The binder covers a largely hydrophobic patch on a bacterial 4a-hydroxytetrahydrobiopterin dehydratase, where a helical stretch lies beside strand residues and a loop. The binder is a 94-residue miniprotein that meets this surface with two helices. Every structure here is modelled, so read each effect on binding as a prediction, not a measurement.

Target sequence: MEDKTPLNEEEVAQALRTLPGWRVEGKELCKDYRFENFQQINRFLPRLAATIVEQNHHPDFVFAPGEKRLSIRTTTHSTGGLTQADLDLARALEREARS

Starting binder: MIIRGPRKLFDFFKNLFKGLGVSGKLNEPQTMTDKDGNEITIEVVDLDDDDFTIVVKDKDNDEEVDLEDDEEGDEQISKIRLYIMKKVLKAQSQ

Folding the sequences together gives this model.
Amino acid sequence: MEDKTPLNEEEVAQALRTLPGWRVEGKELCKDYRFENFQQINRFLPRLAATIVEQNHHPDFVFAPGEKRLSIRTTTHSTGGLTQADLDLARALEREARS
Amino acid sequence: MIIRGPRKLFDFFKNLFKGLGVSGKLNEPQTMTDKDGNEITIEVVDLDDDDFTIVVKDKDNDEEVDLEDDEEGDEQISKIRLYIMKKVLKAQSQ
């Protein structure tokens, strides 16, 4: 069950302590993943796909191939802000990035 | 979209399909429809010792891509897989 309780600023600030490179921009939790080459991107993409499916929480992502950058943004649209689901997605992605 | 390439590159798509829960089996088309009524169909239409062909049908892209095992091919694989991910994940979103 997705937790739809909106998070306050203190809860988000505490969670960010364990989410390197993640930041809040407006109503979204964001990270830019930068890669050295396309092989690294190609290794990451199936993990990203599996994580989104497992979490059943769908971020927006934008690819800038010239910069080898994948920008990920997540929010809970029904609440107009951030919920535990956004944090859980970010944590799951960080676990996949370290594997 | 029609994607062709040497057999060794097929694993990139097989692994993506596994992550998305989409069949990667030969001649097993899968059609998904998002809440706006947009359809995407993915089918592996040819897979042999030398080559593969994947057809991705949607209204937005009729491109044909011949992949090579080089850096340009790696970039094309990244772009194509992100395209497929966006379409499939949108269709899976409830």
């Amino acid at each position: 069950m997705e937790d739809k309780t909106p998070l306050n600023e203190e809860e988000v600030a505490q969670a960010l302590r364990t989410l390197p490179g993640w930041r809040v921009e407006g109503k979204e939790l964001c990270k830019d993943y930068r890669f050295e080459n396309f092989q690294q991107i190609n290794r990451f993409l199936p993990r990203l796909a599996a994580t989104i499916v497992e979490q059943n929480h769908h971020p927006d992502f934008v690819f800038a191939p010239g910069e080898k950058r994948l920008s990920i943004r997540t929010t809970t649209h029904s609440t107009g802000g951030l919920t535990q689901a956004d944090l859980d997605l970010a944590r799951a992605l960080e676990r996949e990035a370290r594997s | 979209m029609i994607i062709r390439g040497p057999r060794k590159l097929f694993d990139f798509f097989k692994n993506l399909f596994k992550g998305l829960g989409v069949s990667g089996k030969l001649n097993e088309p899968q059609t998904m429809t998002d809440k706006d009524g947009n359809e995407i169909t993915i089918e592996v239409v040819d897979l042999d010792d030398d080559d593969f062909t994947i057809v991705v049908k949607d209204k937005d892209n009729d491109e044909e891509v011949d992949l090579e095992d080089d850096e340009e091919g790696d970039e094309q694989i990244s772009k194509i897989r992100l395209y497929i991910m966006k379409k499939v994940l949108k269709a899976q979103s409830q």

Each design changes the parent, meaning the best binder so far, and is compared with it.

How does changing phenylalanine 12 to alanine affect binding, given that this first-helix ring rests against the target's Asn42? Predicted binding is unaffected, and the parent stays. Ala12 makes no steady contact, suggesting that the ring contributes little.

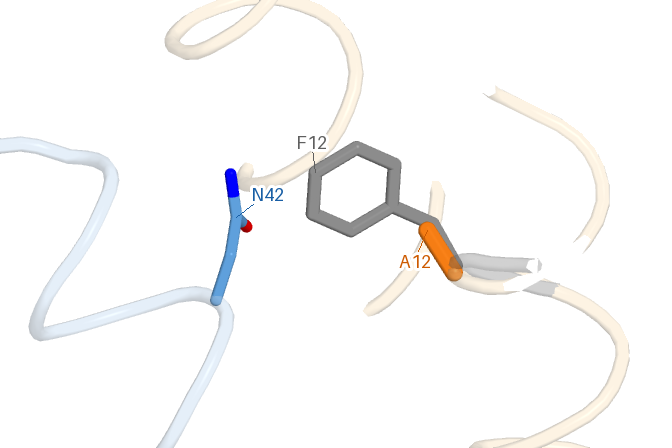
Phenylalanine 12 to alanine beside the target's Asn42, with the old side chain gray, the new one orange and the target blue. These views use one predicted model apiece and draw its polar contacts as dashes; the text counts only contacts that most of the models share.

What do you expect from asparagine 15 to aspartate, where the first helix touches the target's Pro46? Complex formation is predicted to be favoured, and this design becomes the parent. Asp15 keeps the same contact. Its negative charge may suit the target's nearby Arg43, though no salt bridge appears.

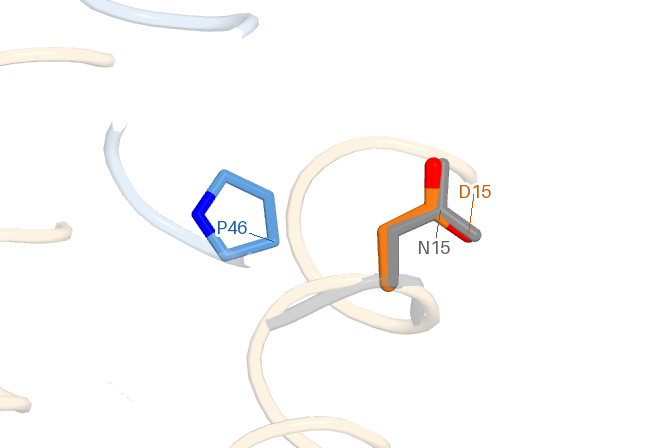
Asparagine 15 to aspartate beside the target's Pro46.

Glutamate 75, in the second helix, lies against the target's Phe38. Which binds more strongly, the parent or a design changing glutamate 75 to arginine? The parent is predicted to, and it stays. Arg75 still touches Phe38, so the contacts do not explain the loss.

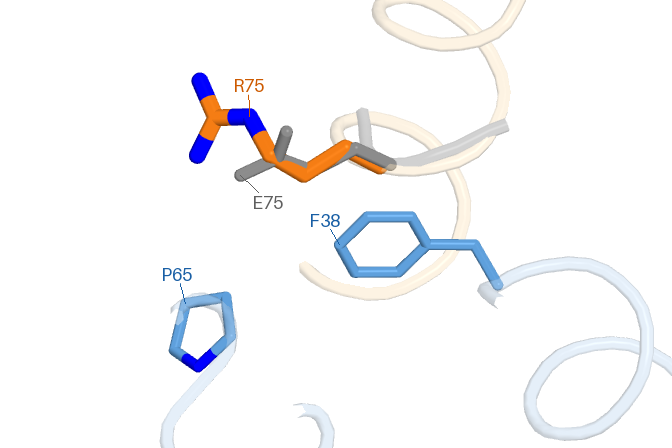
Glutamate 75 to arginine near the target's Phe38 and Pro65.

How would binding shift with glutamate 75 to aspartate, at that same Phe38 contact? It would likely weaken greatly, so the change is dropped. Asp75 touches Phe38, as the binder's Asp74 now does, but Asp74 and Ser78 lose backbone hydrogen bonds with the target's Asn42. The shorter side chain may unsettle how this end of the helix sits.

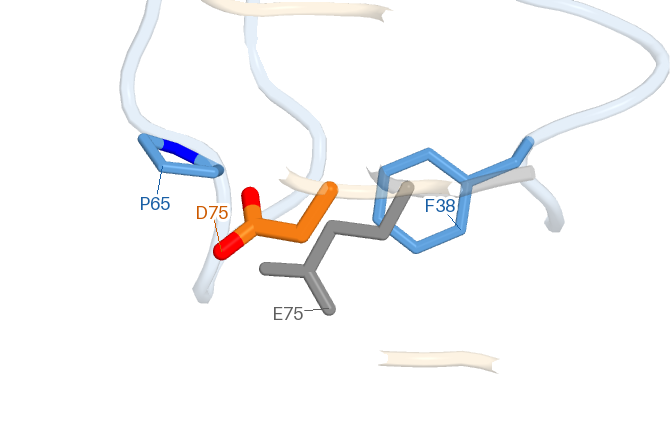
Glutamate 75 to aspartate near the target's Phe38 and Pro65.

Late in the second helix, leucine 89 touches the target's Ile52, His58 and Phe61, with a backbone hydrogen bond to His58. How does leucine 89 to aspartate affect binding? The prediction hardly moves, and the parent stays. Asp89 loses Ile52 but still touches the other two and hydrogen-bonds to His58, perhaps trading hydrophobic contact for polar contact.

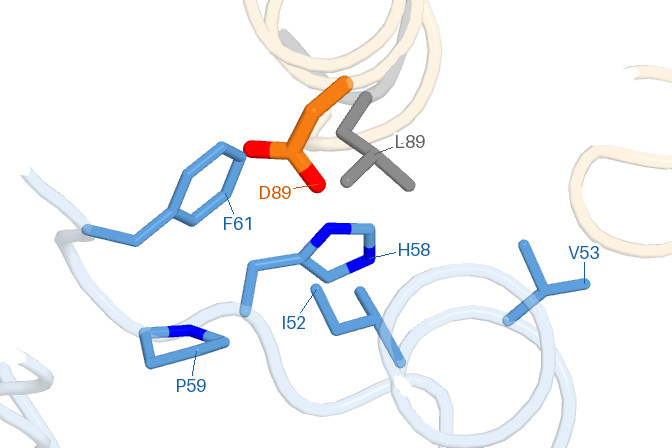
Leucine 89 to aspartate near the target's Ile52, His58 and Phe61.

What follows from arginine 81 to glutamine, where the second helix touches the target's Asn42 and Pro46 and hydrogen-bonds to Asn42's side chain and backbone? Complex formation is predicted to be favoured, making this the new parent. Gln81 keeps those bonds and leans on the target's Leu45. The binder's Leu16 reaches Pro46, although its Lys86 and Leu89 lose hydrogen bonds to Phe61 and His58. A shorter, neutral side chain may fit better near the target's positive Arg43.

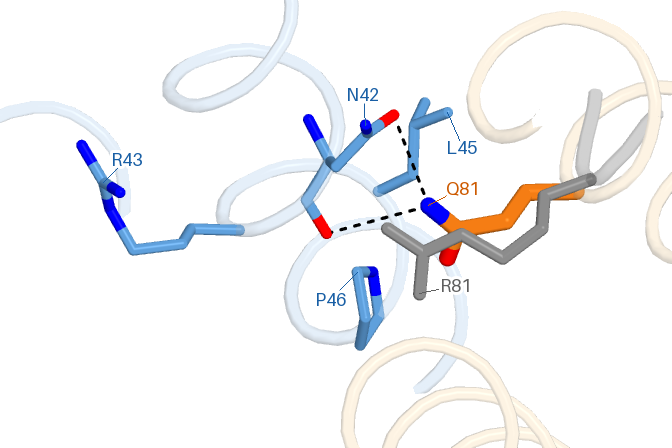
Arginine 81 to glutamine among the target's Asn42, Arg43, Leu45 and Pro46.

Does phenylalanine 12 to tyrosine, at the contact with the target's Asn42, bind more strongly than the parent? They look equivalent in the model, so Phe12 remains. Tyr12 keeps the contact, and its hydroxyl finds no steady hydrogen bond to the target.

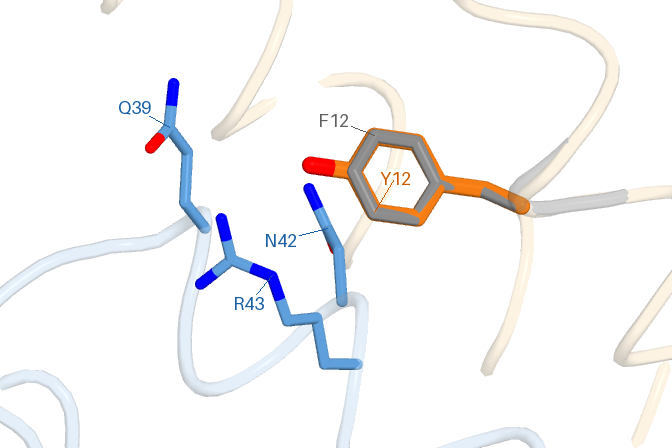
Phenylalanine 12 to tyrosine near the target's Gln39, Asn42 and Arg43.

Isoleucine 77, in the second helix, also touches the target's Asn42. How would binding shift with isoleucine 77 to valine? It would probably not shift, and the parent stays. Val77 keeps the contact, while the binder's Phe12 reaches the target's Arg43. Isoleucine's extra carbon seems dispensable.

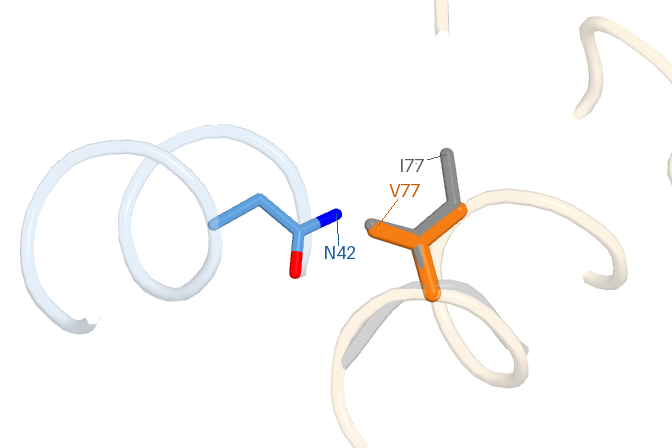
Isoleucine 77 to valine beside the target's Asn42.

Serine 78 touches the target's Phe63 and makes side-chain and backbone hydrogen bonds with Asn42. How is binding affected by serine 78 to alanine together with isoleucine 77 to valine? It is predicted to be unaffected, and neither change is kept. Val77 still meets Asn42, and Ala78 retains the backbone bond and Phe63 contact. The lost hydroxyl bond appears nonessential, at least in this pairing.

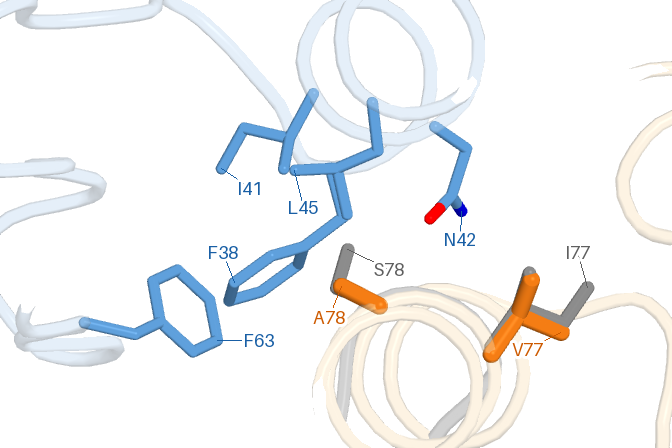
Serine 78 to alanine, made with isoleucine 77 to valine, near the target's Asn42 and Phe63.

What do you expect from glutamate 75 to arginine, against the target's Phe38, now that the parent carries Gln81? Complex formation is predicted to be unaffected, and the parent stays. Arg75 touches Phe38, while the binder's Lys79 loses the target's Pro65. The earlier penalty may depend on the surrounding sequence.

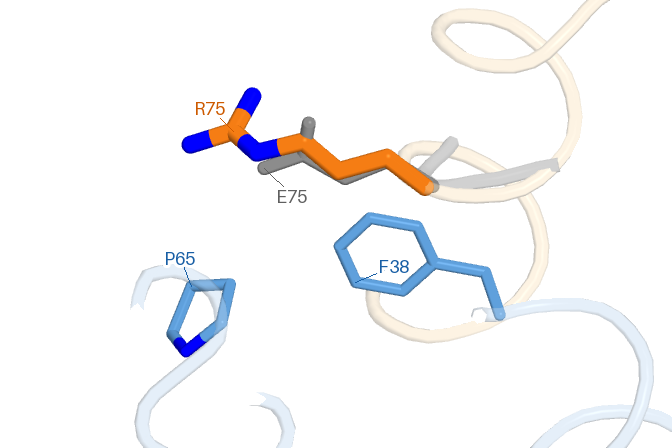
Glutamate 75 to arginine near the target's Phe38 and Pro65.

Aspartate 74, early in the second helix, touches the target's Phe38 and has a backbone hydrogen bond with Asn42. Does aspartate 74 to proline outrank the parent? They are predicted to bind alike, so Asp74 remains. Pro74 keeps both interactions and adds the target's Gln39. The binder's Ser93 gains contact with His58, while its Leu82 loses Leu70. Proline is often tolerated near the start of a helix, which may apply here.

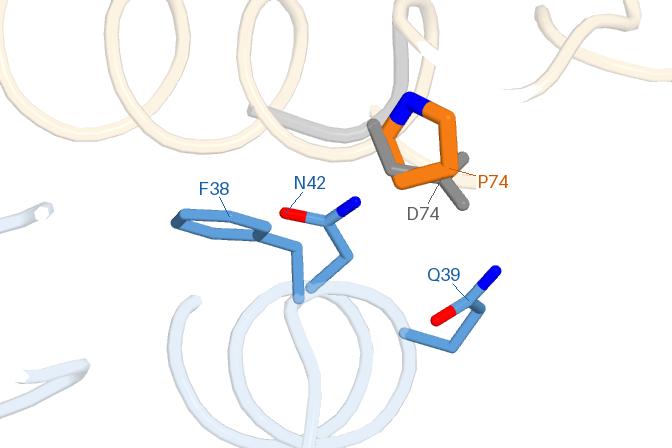
Aspartate 74 to proline near the target's Phe38, Gln39 and Asn42.

How would binding shift with isoleucine 77 to methionine, beside the target's Asn42? It would probably hold steady, leaving the parent in place. Met77 keeps the contact, and the binder's Phe12 again reaches the target's Arg43. This position seems indifferent to the exact hydrophobic shape.

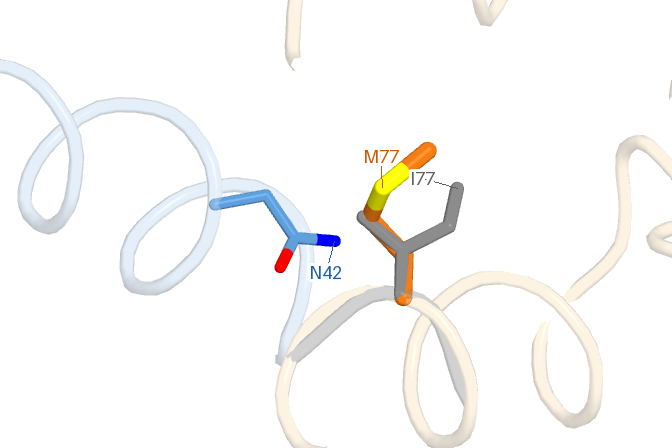
Isoleucine 77 to methionine beside the target's Asn42.

Glutamate 75 touches the target's Phe38, and leucine 82, midway along the second helix, sits among its Leu45, Phe61, Phe63 and Leu70. How do glutamate 75 to isoleucine and leucine 82 to isoleucine together affect binding? Predicted favourability goes up, and both enter the parent. Ile75 stays on Phe38, Ile82 keeps all but Leu70, and the binder's Lys86 regains its hydrogen bond to Phe61's backbone. A hydrophobic side chain plausibly suits Phe38, but neither change can be credited alone.

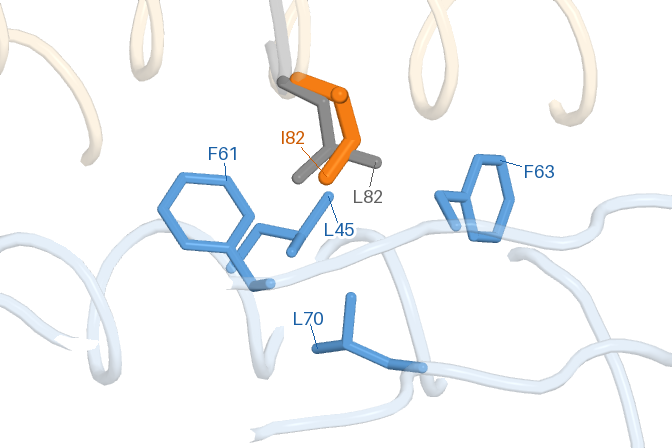
Leucine 82 to isoleucine among the target's Leu45, Phe61, Phe63 and Leu70.

What follows from isoleucine 82 to valine, amid the target's Leu45, Phe61 and Phe63? Complex formation is predicted to be unaffected, and Ile82 stays. Val82 no longer reaches Phe61, but its remaining hydrophobic contacts apparently suffice.

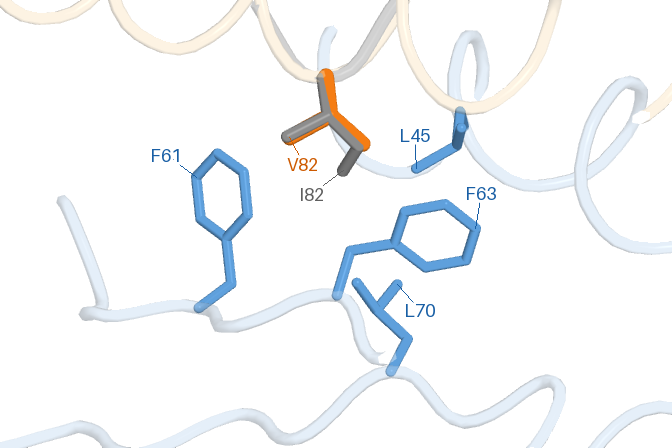
Isoleucine 82 to valine among the target's Leu45, Phe61, Phe63 and Leu70.

One helical turn further on, methionine 85 nestles among the target's Leu45, Leu48, Ala49 and Phe61. Which binds more strongly, the parent or methionine 85 to tyrosine? The parent, by a wide predicted margin, and it stays. Tyr85 gains Ile52 but loses Leu45 and Leu48. The binder's Lys79 leaves Pro65, its Leu89 leaves Phe61, and its Lys86 loses the bond to Phe61. The rigid ring probably fits this hollow poorly and displaces the helix.

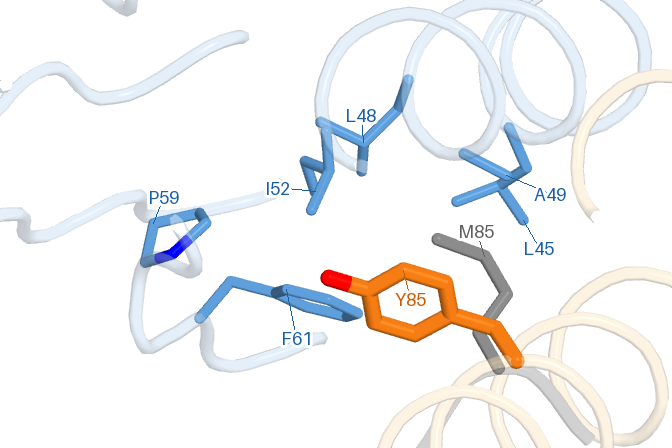
Methionine 85 to tyrosine among the target's Leu45, Leu48, Ala49, Ile52 and Phe61.

How would binding shift with methionine 85 to leucine, in that same hollow? It would probably not shift, so Met85 remains. Leu85 misses the target's Leu48 but keeps Leu45, Ala49 and Phe61, suggesting that a similarly sized aliphatic side chain is enough.

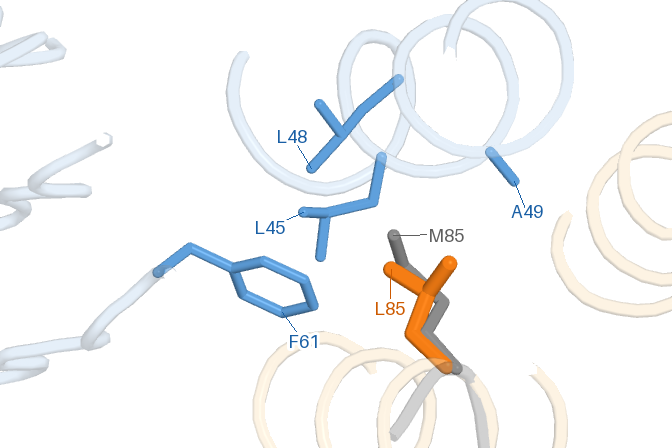
Methionine 85 to leucine among the target's Leu45, Leu48, Ala49 and Phe61.

How does serine 78 to histidine affect binding, given serine's hydrogen bonds with the target's Asn42 and contact with Phe63? Predicted favourability falls sharply, and the change is dropped. His78 touches Phe38 and Phe63 but loses the Asn42 bonds. The binder's Gln81 still touches Asn42 but loses its bond to that side chain, while Ile82 leaves Phe63 and Lys79 leaves Pro65. Since alanine was tolerated, bulk is the likelier problem than the missing hydroxyl.

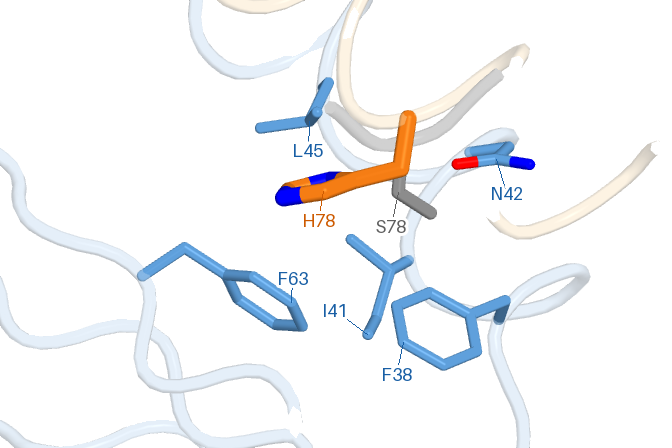
Serine 78 to histidine near the target's Phe38, Asn42 and Phe63.

What do you expect from phenylalanine 12 to tyrosine on this parent, where the ring still meets the target's Asn42? Complex formation is predicted to be unaffected, and the parent stays. Tyr12 makes the same contact, again suggesting an undemanding position.

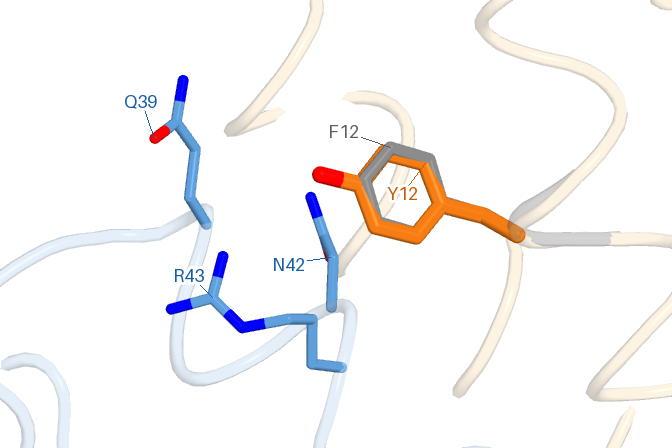
Phenylalanine 12 to tyrosine near the target's Gln39, Asn42 and Arg43.

The best design carries asparagine 15 to aspartate, glutamate 75 to isoleucine, arginine 81 to glutamine and leucine 82 to isoleucine. It is predicted to bind far better than the starting binder, with a confidently modelled interface.

Final binder: MIIRGPRKLFDFFKDLFKGLGVSGKLNEPQTMTDKDGNEITIEVVDLDDDDFTIVVKDKDNDEEVDLEDDEEGDIQISKIQIYIMKKVLKAQSQ

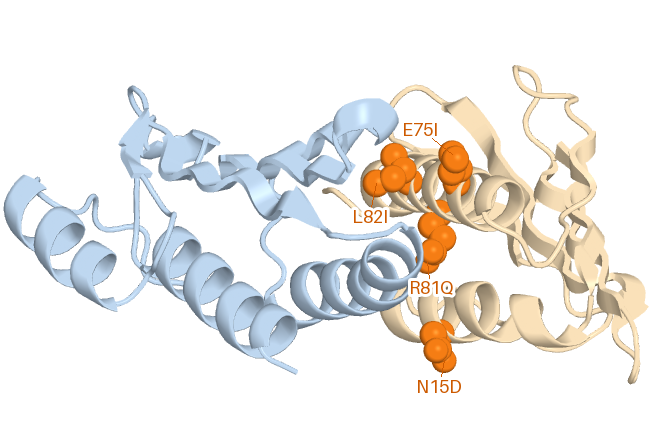
The final complex, with the target pale blue, the binder pale orange and side chains that differ from the start as orange spheres.

For this target, the predictions favour an interface carried mainly by the binder's second helix. Positions 82 and 85 want medium-sized, nonaromatic hydrophobic side chains against the target's Leu45, Phe61 and neighbours. The target's Asn42 is the polar anchor, best met by a small residue at 78 and glutamine rather than arginine at 81. Isoleucine at 75 against the target's Phe38 is favoured, though tested only alongside Ile82, and so is aspartate at 15 in the first helix. Binder positions 12, 74, 77 and 89 tolerate the changes tried. The predictions argue most strongly against histidine at 78, tyrosine at 85 and aspartate at 75, each of which also disrupts contacts beyond its own position.